# Design review: a minibinder against a Salvia splendens reductase-like protein

The target is a (+)-pulegone reductase-like protein from Salvia splendens, and the sequence used may be one domain of it. The site spans several strands and neighbouring loops, offering aromatic and aliphatic side chains, a few acidic residues and backbone groups open to hydrogen bonding.

Target sequence: MGEEISNMQVILSNYVKTSVKESDMSLRTSKIQLKIPSGCDGAVLVKNLYLSIDPFILALMKNQELDLPSFMLDSPIYGFGVSKVLDSSHPNFKTGELVWGFTGWEEYSFIKDPD

Starting minibinder, 77 residues: GEFYNLFGLSPPQRRVVYRIVRRLRKILPGKEIVLVVAWIEKDGNLVVPVFYKKKGTRKAYEIKVRHKLTPSELVNN

This is the structural model for those sequences.
Amino acid sequence: MGEEISNMQVILSNYVKTSVKESDMSLRTSKIQLKIPSGCDGAVLVKNLYLSIDPFILALMKNQELDLPSFMLDSPIYGFGVSKVLDSSHPNFKTGELVWGFTGWEEYSFIKDPD
Amino acid sequence: GEFYNLFGLSPPQRRVVYRIVRRLRKILPGKEIVLVVAWIEKDGNLVVPVFYKKKGTRKAYEIKVRHKLTPSELVNN
């Protein structure tokens, strides 16, 4: 058994039709290792501190034919946020630094190529 | 764009946040403010973490402002 910790995630359960309903999203507890795998370069593992909510995210919660892919059902939502680096194999990010950008609606995220 | 997470704040309290951000922007030339969060603590202080970055990078920095709200600013009207 590997050493893993719990990771709470916000999951899209149904596509939004007109307005977001509580039943369109659910909470899921998954497992994550707080360490980047050996040989995986250019990655960061982060703790998500603050997430933004904006109309762009709502568009991705609808099952629409757009130039951008919508979120997948039964998968985590993602969006803009501020996160703290816990582990890094990326030369531009060090443990303890803050990162702005797309991240998962979850407690911890593994992000490849955060640039 | 700048994102704001001001849930629970009244219009006068939000105006204080906007004033704080405007003042901060003057001392952060060449930086992009990306996220502003604010809440009121039990003691009546408005706490405002402001996150910013340089163009072309995802590395972010924080300036956290604490502002003691006046009695009129504490009234939710």

All structures and binding effects described here are computed, and none has been measured. Each variant is made from, and compared with, the best design so far, called the parent sequence. Substitutions always refer to the binder.

## 1. Val34Asp and Leu35Val

Val34 and Leu35, in the binder's second strand, both lie against target Trp100, and Leu35 also reaches target Tyr50 and Val82. Predicted binding is greatly reduced, and the variant cannot be placed reliably on the target. A charge beside a hydrophobic patch and a shorter neighbour could both be costly, though their effects cannot be separated.

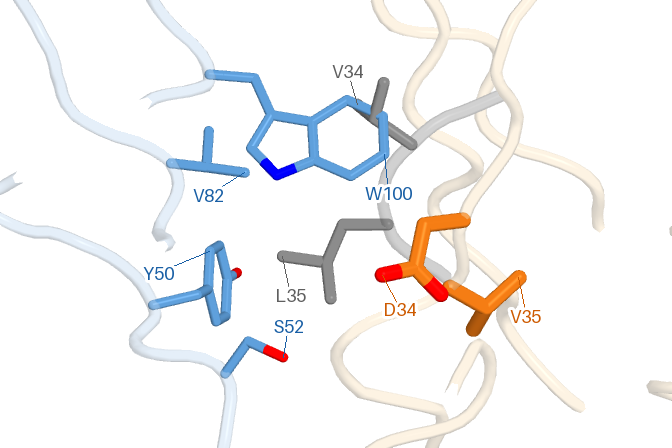
Val34Asp and Leu35Val near target Tyr50, Val82 and Trp100, with old side chains gray, new ones orange and target residues blue. Dashes in these pictures mark polar contacts in a single prediction; the text follows the consensus of the predictions, so the two can differ.

## 2. Arg58Lys and Glu62Gln

Binder loop residue Arg58 contacts target Phe93, Val99 and Pro114 and hydrogen-bonds to the target backbone at Trp100 and Pro114. Glu62, in the binder's fourth strand, grazes target Leu98.

Predicted binding is essentially unchanged, so the parent sequence stays. Lys58 keeps only the Phe93 contact and the backbone-to-backbone bond with Trp100. Gains elsewhere may compensate: binder Tyr4 and Asn5 engage target Ile53, and binder Trp39 settles against target Tyr50.

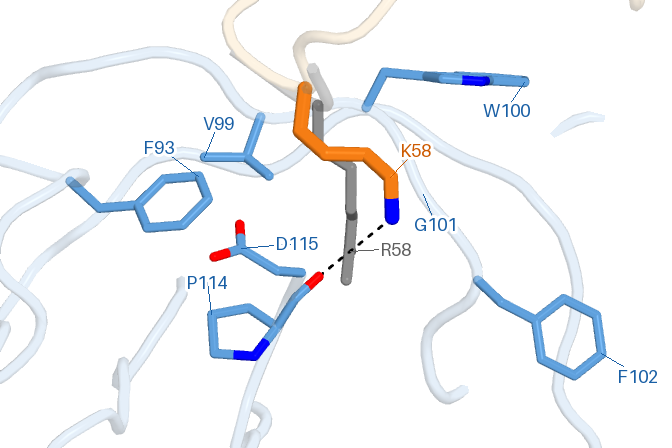
Arg58Lys among target Phe93, Val99, Trp100 and Pro114.

## 3. Trp39Phe

Trp39, in the binder's second strand, only brushes target Tyr50. The variant scores level with the parent sequence and is not kept. Phenylalanine makes the same faint contact, suggesting that ring size matters little here.

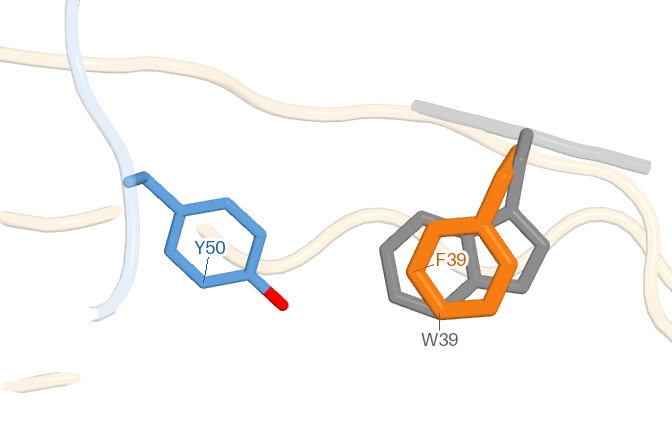
Trp39Phe beside target Tyr50.

## 4. Phe51Thr and Arg58Trp

Phe51, in the binder's third strand, covers target Tyr50, Val82 and Leu98, while Arg58 meets target Phe93, Val99, Trp100 and Pro114. The modelled interface deteriorates.

Thr51 reaches only Val82. Trp58 keeps the backbone pairing and lies against target Phe80, Phe93, Trp100, Gly101 and Asp115. Lost aromatic coverage at position 51, awkward bulk at 58, or both may outweigh the new contacts.

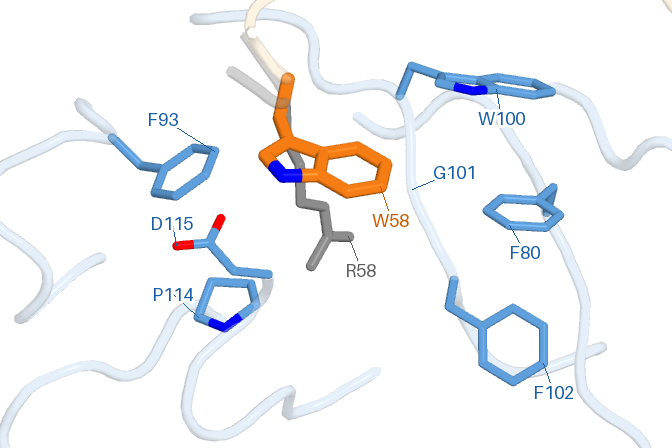
Arg58Trp with target Phe80, Phe93, Trp100 and Asp115.

## 5. Arg58Ser and Lys59Phe

In the binder loop, Arg58 bonds to the target backbone and Lys59 forms a salt bridge with target Glu97. Predicted binding is much weaker, with no dependable bound arrangement. Serine lacks arginine's reach and phenylalanine cannot form a salt bridge, so the loop may lose too many polar attachments at once.

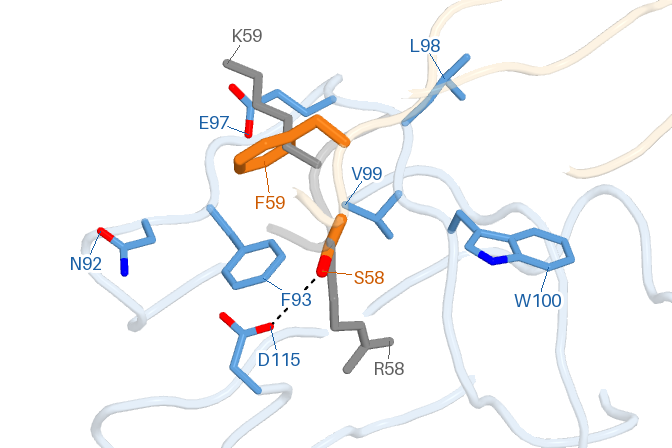
Arg58Ser and Lys59Phe near target Phe93, Glu97 and Trp100.

## 6. Val34Tyr and Trp39Tyr

Along the binder's second strand, Val34 rests on target Trp100 and Trp39 skims target Tyr50. This variant scores far below the parent sequence, and its position on the target is uncertain. Since position 39 tolerates phenylalanine, crowding by Tyr34 is the likelier cause, although it is not tested alone.

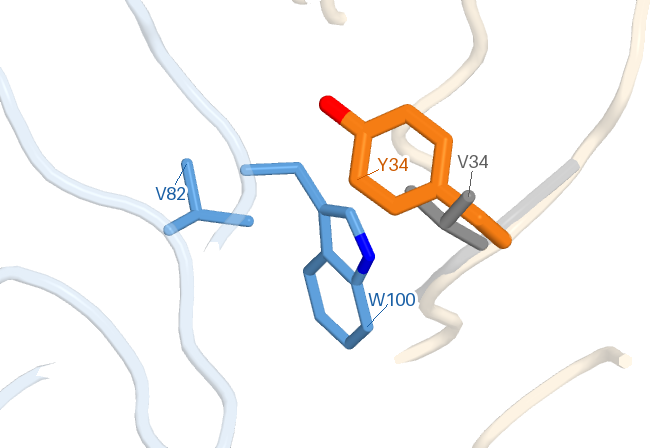
Val34Tyr with target Val82 and Trp100.

## 7. Lys59Leu and Ala60Arg

Binder Lys59 pairs with target Glu97, and its loop neighbour Ala60 touches target Leu98 and shares a backbone hydrogen bond with it. Predicted binding is sharply reduced, and no trustworthy complex emerges. Leucine gives up the charge pair, and arginine may be too large for a position so near the target strand.

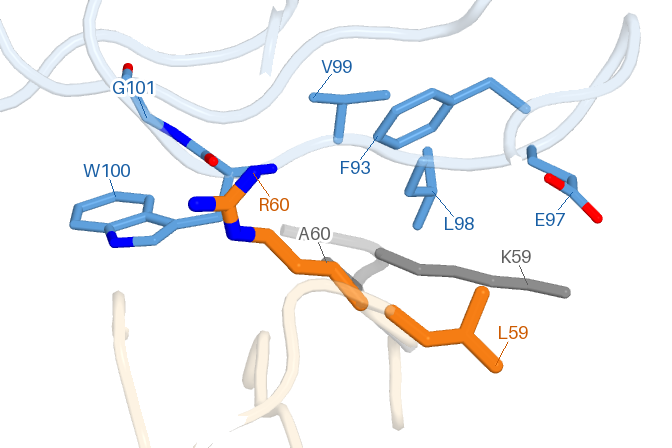
Lys59Leu and Ala60Arg laid onto the parent's pose, near target Glu97, Leu98 and Trp100.

## 8. Phe3Val and Ala60Gln

Phe3, in the binder's first strand, contacts target Ser52, Asp54, Phe80 and Trp100, while Ala60 sits against target Leu98. The modelled interface deteriorates severely, leaving the binding geometry unresolved. Valine probably cannot span the surface the ring covers, and glutamine may crowd the backbone pairing. Either could explain the loss.

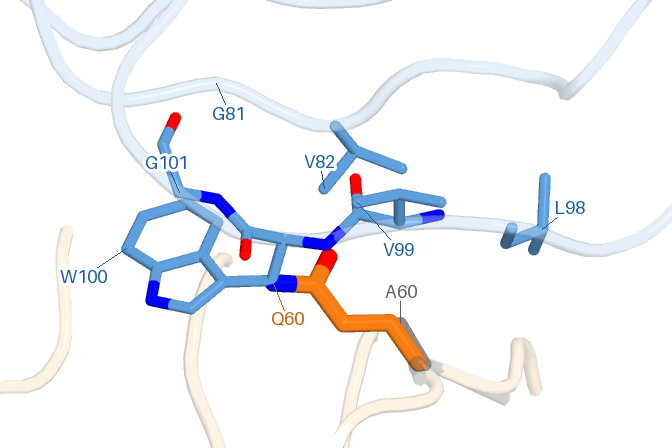
Ala60Gln laid onto the parent's pose, with target Val82, Leu98, Val99 and Trp100.

## 9. Val37Ala and Tyr61Phe

Val37 in the binder's second strand leans on target Tyr50, and Tyr61 in its fourth has marginal contact with target Leu98. Predicted binding is about the same, and neither substitution is retained. Both contacts persist, which suggests that the removed methyl groups and hydroxyl contribute little.

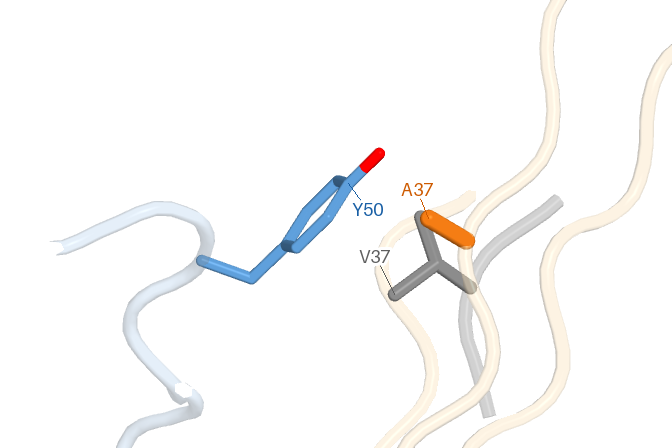
Val37Ala next to target Tyr50.

## 10. Val34Ile and Pro49Glu

Binder Val34 touches target Trp100, whereas Pro49, in the binder's third strand, has no lasting target contact. The variant scores below the parent sequence.

Ile34 still meets Trp100 and Glu49 gains a hydrogen bond to target Tyr50, but binder Leu35 loses its contact with Trp100. The larger isoleucine may displace its neighbour, or the glutamate may pay more for shedding water than its bond returns.

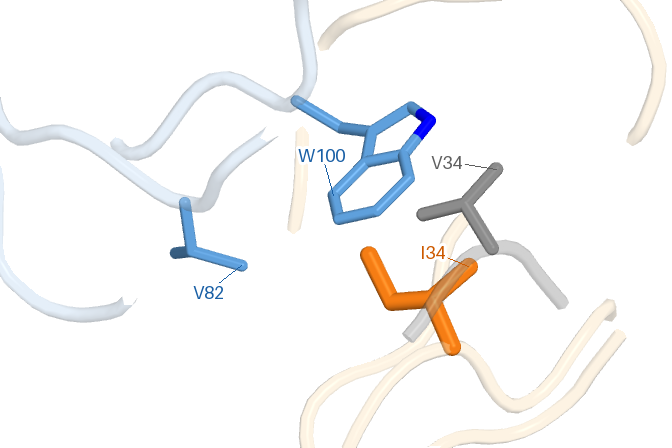
Val34Ile beside target Val82 and Trp100.

## 11. Phe7Met and Arg58Val

Both positions lie in binder loops, with Phe7 grazing target Ile53 and Arg58 meeting target Phe93, Val99, Trp100 and Pro114. Predicted binding is effectively unchanged, and the parent sequence stands.

Met7 makes no consistent contact, while Val58 keeps Phe93 and the backbone bond to Trp100. As with lysine, arginine's extra contacts appear dispensable, though binder Tyr4 and Asn5 again engage target Ile53 and could mask a loss.

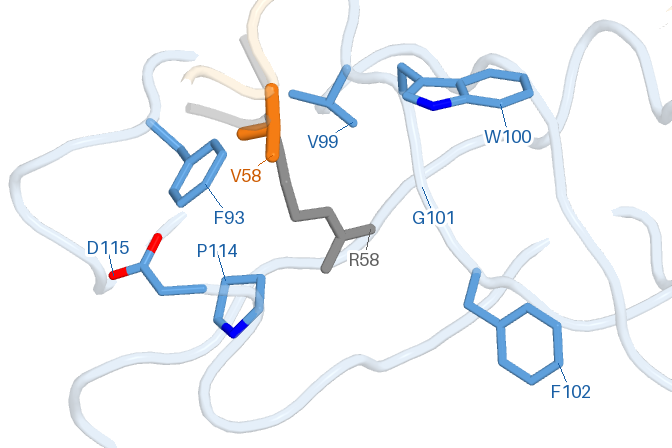
Arg58Val among target Phe93, Val99, Trp100 and Pro114.

## 12. Ala60Val

Binder Ala60 holds target Leu98 through close contact and a backbone hydrogen bond. With this single substitution, predicted binding is weaker.

Val60 keeps both interactions and adds target Val99 and Trp100. However, binder Phe51, Lys53 and Arg58 lose their packing against target Leu98, Trp100 and Pro114, respectively. The branched side chain seems to act as a wedge, gaining contacts at its neighbours' expense.

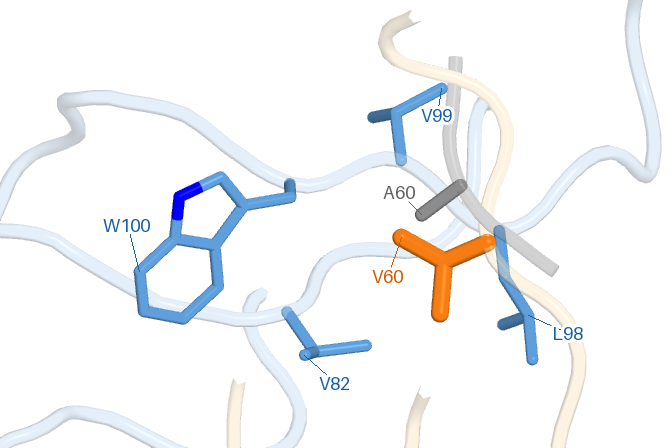
Ala60Val with target Val82, Leu98, Val99 and Trp100.

## 13. Pro49Tyr

Pro49, in the binder's third strand, has no regular partner on the target. The variant scores alongside the parent sequence and is set aside.

Tyr49 only skims target Tyr50. Binder Tyr4 and Asn5 gain target Ile53 and binder Trp39 gains Tyr50, while binder Phe51 and Arg58 lose packing with target Leu98 and Pro114. These shifts may cancel out.

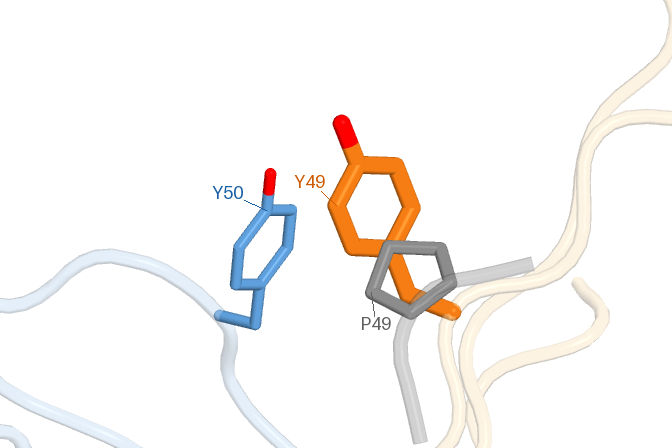
Pro49Tyr near target Tyr50.

## 14. Val34Ile and Arg58Trp

Binder Val34 rests on target Trp100, and binder Arg58 bonds to the target backbone at Trp100 and Pro114. Predicted binding is far weaker.

Ile34 keeps its contact, and Trp58 retains the backbone pairing while lying against target Asn92, Phe93, Glu97 and Val99. The contacts do not explain so large a drop. Each substitution also appears in an earlier weaker variant, so both may carry a cost.

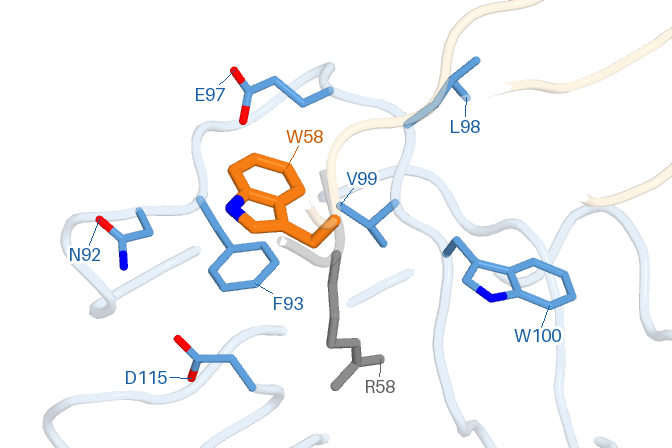
Arg58Trp with target Asn92, Phe93, Glu97 and Val99.

## 15. Gly1Ser and Pro29Lys

Neither Gly1, at the binder's amino terminus, nor Pro29, in one of its loops, makes sustained contact with the target. Predicted binding is improved, and this variant becomes the parent sequence.

The new residues also lack steady target contacts, although binder Ala60 gains target Val99. The contacts offer no clear explanation, and an indirect effect on the binder's fold or charge is possible.

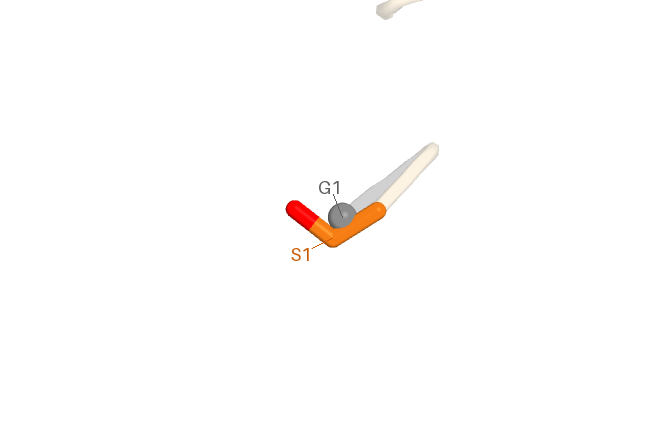
Gly1Ser, with no target residue close enough to be drawn.

## 16. Phe3His

In the parent sequence, now carrying Ser1 and Lys29, first-strand Phe3 contacts target Ser52, Asp54 and Trp100. The modelled interface improves, and the substitution is kept.

His3 holds those partners and adds target Phe80. Binder Tyr4 forms a backbone hydrogen bond with target Ile53, binder Asn5 rests against that same residue, and binder Leu35 reaches target Ser52. A flat but polar ring probably suits this mix of aromatic and polar neighbours, letting the strand settle against the target.

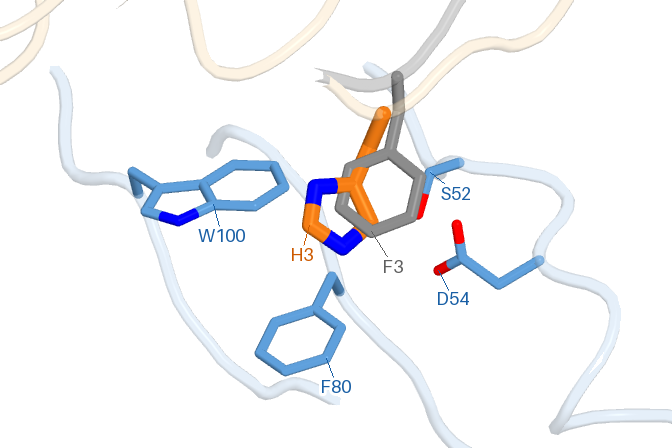
Phe3His among target Ser52, Asp54, Phe80 and Trp100.

## The resulting design and what the target favors

The best design carries Gly1Ser, Phe3His and Pro29Lys. Its predicted binding is far stronger than that of the starting design, and its interface is modelled with confidence.

Final sequence: SEHYNLFGLSPPQRRVVYRIVRRLRKILKGKEIVLVVAWIEKDGNLVVPVFYKKKGTRKAYEIKVRHKLTPSELVNN

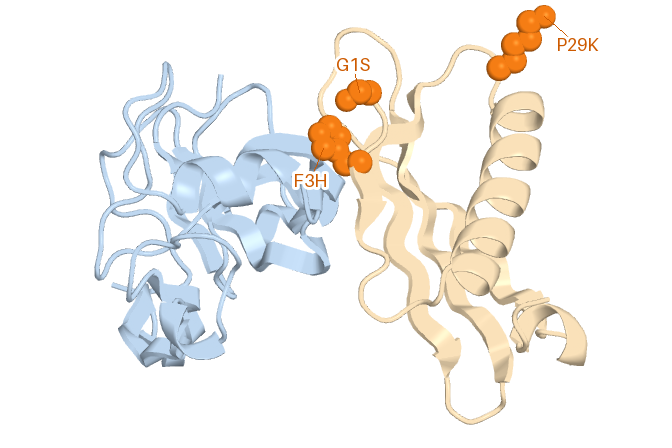
The whole final complex, with the target pale blue, the binder pale orange and side chains that differ from the start as orange spheres.

The predictions favor a hydrophobic binder face, built around Val34, Leu35 and Phe51, over target Tyr50, Val82 and Trp100. They prefer histidine to phenylalanine at binder position 3, with Tyr4 and Asn5 bonding to the target backbone at Ile53 and Leu51. In the binder loop, they favor backbone bonds from positions 58 and 60 to target Trp100 and Leu98, a small alanine at 60, and Lys59 facing target Glu97. Binder Ser1 and Lys29 are best kept as a pair, since their benefit is unexplained.

Binder positions 7, 37, 39, 61 and 62 show some tolerance, and 58 accepts lysine or valine. The clearest thing to avoid is extra bulk at 60. Evidence from paired substitutions also argues against charge or added size at 34, smaller residues at 35 or 51, tryptophan at 58 and loss of the positive charge at 59.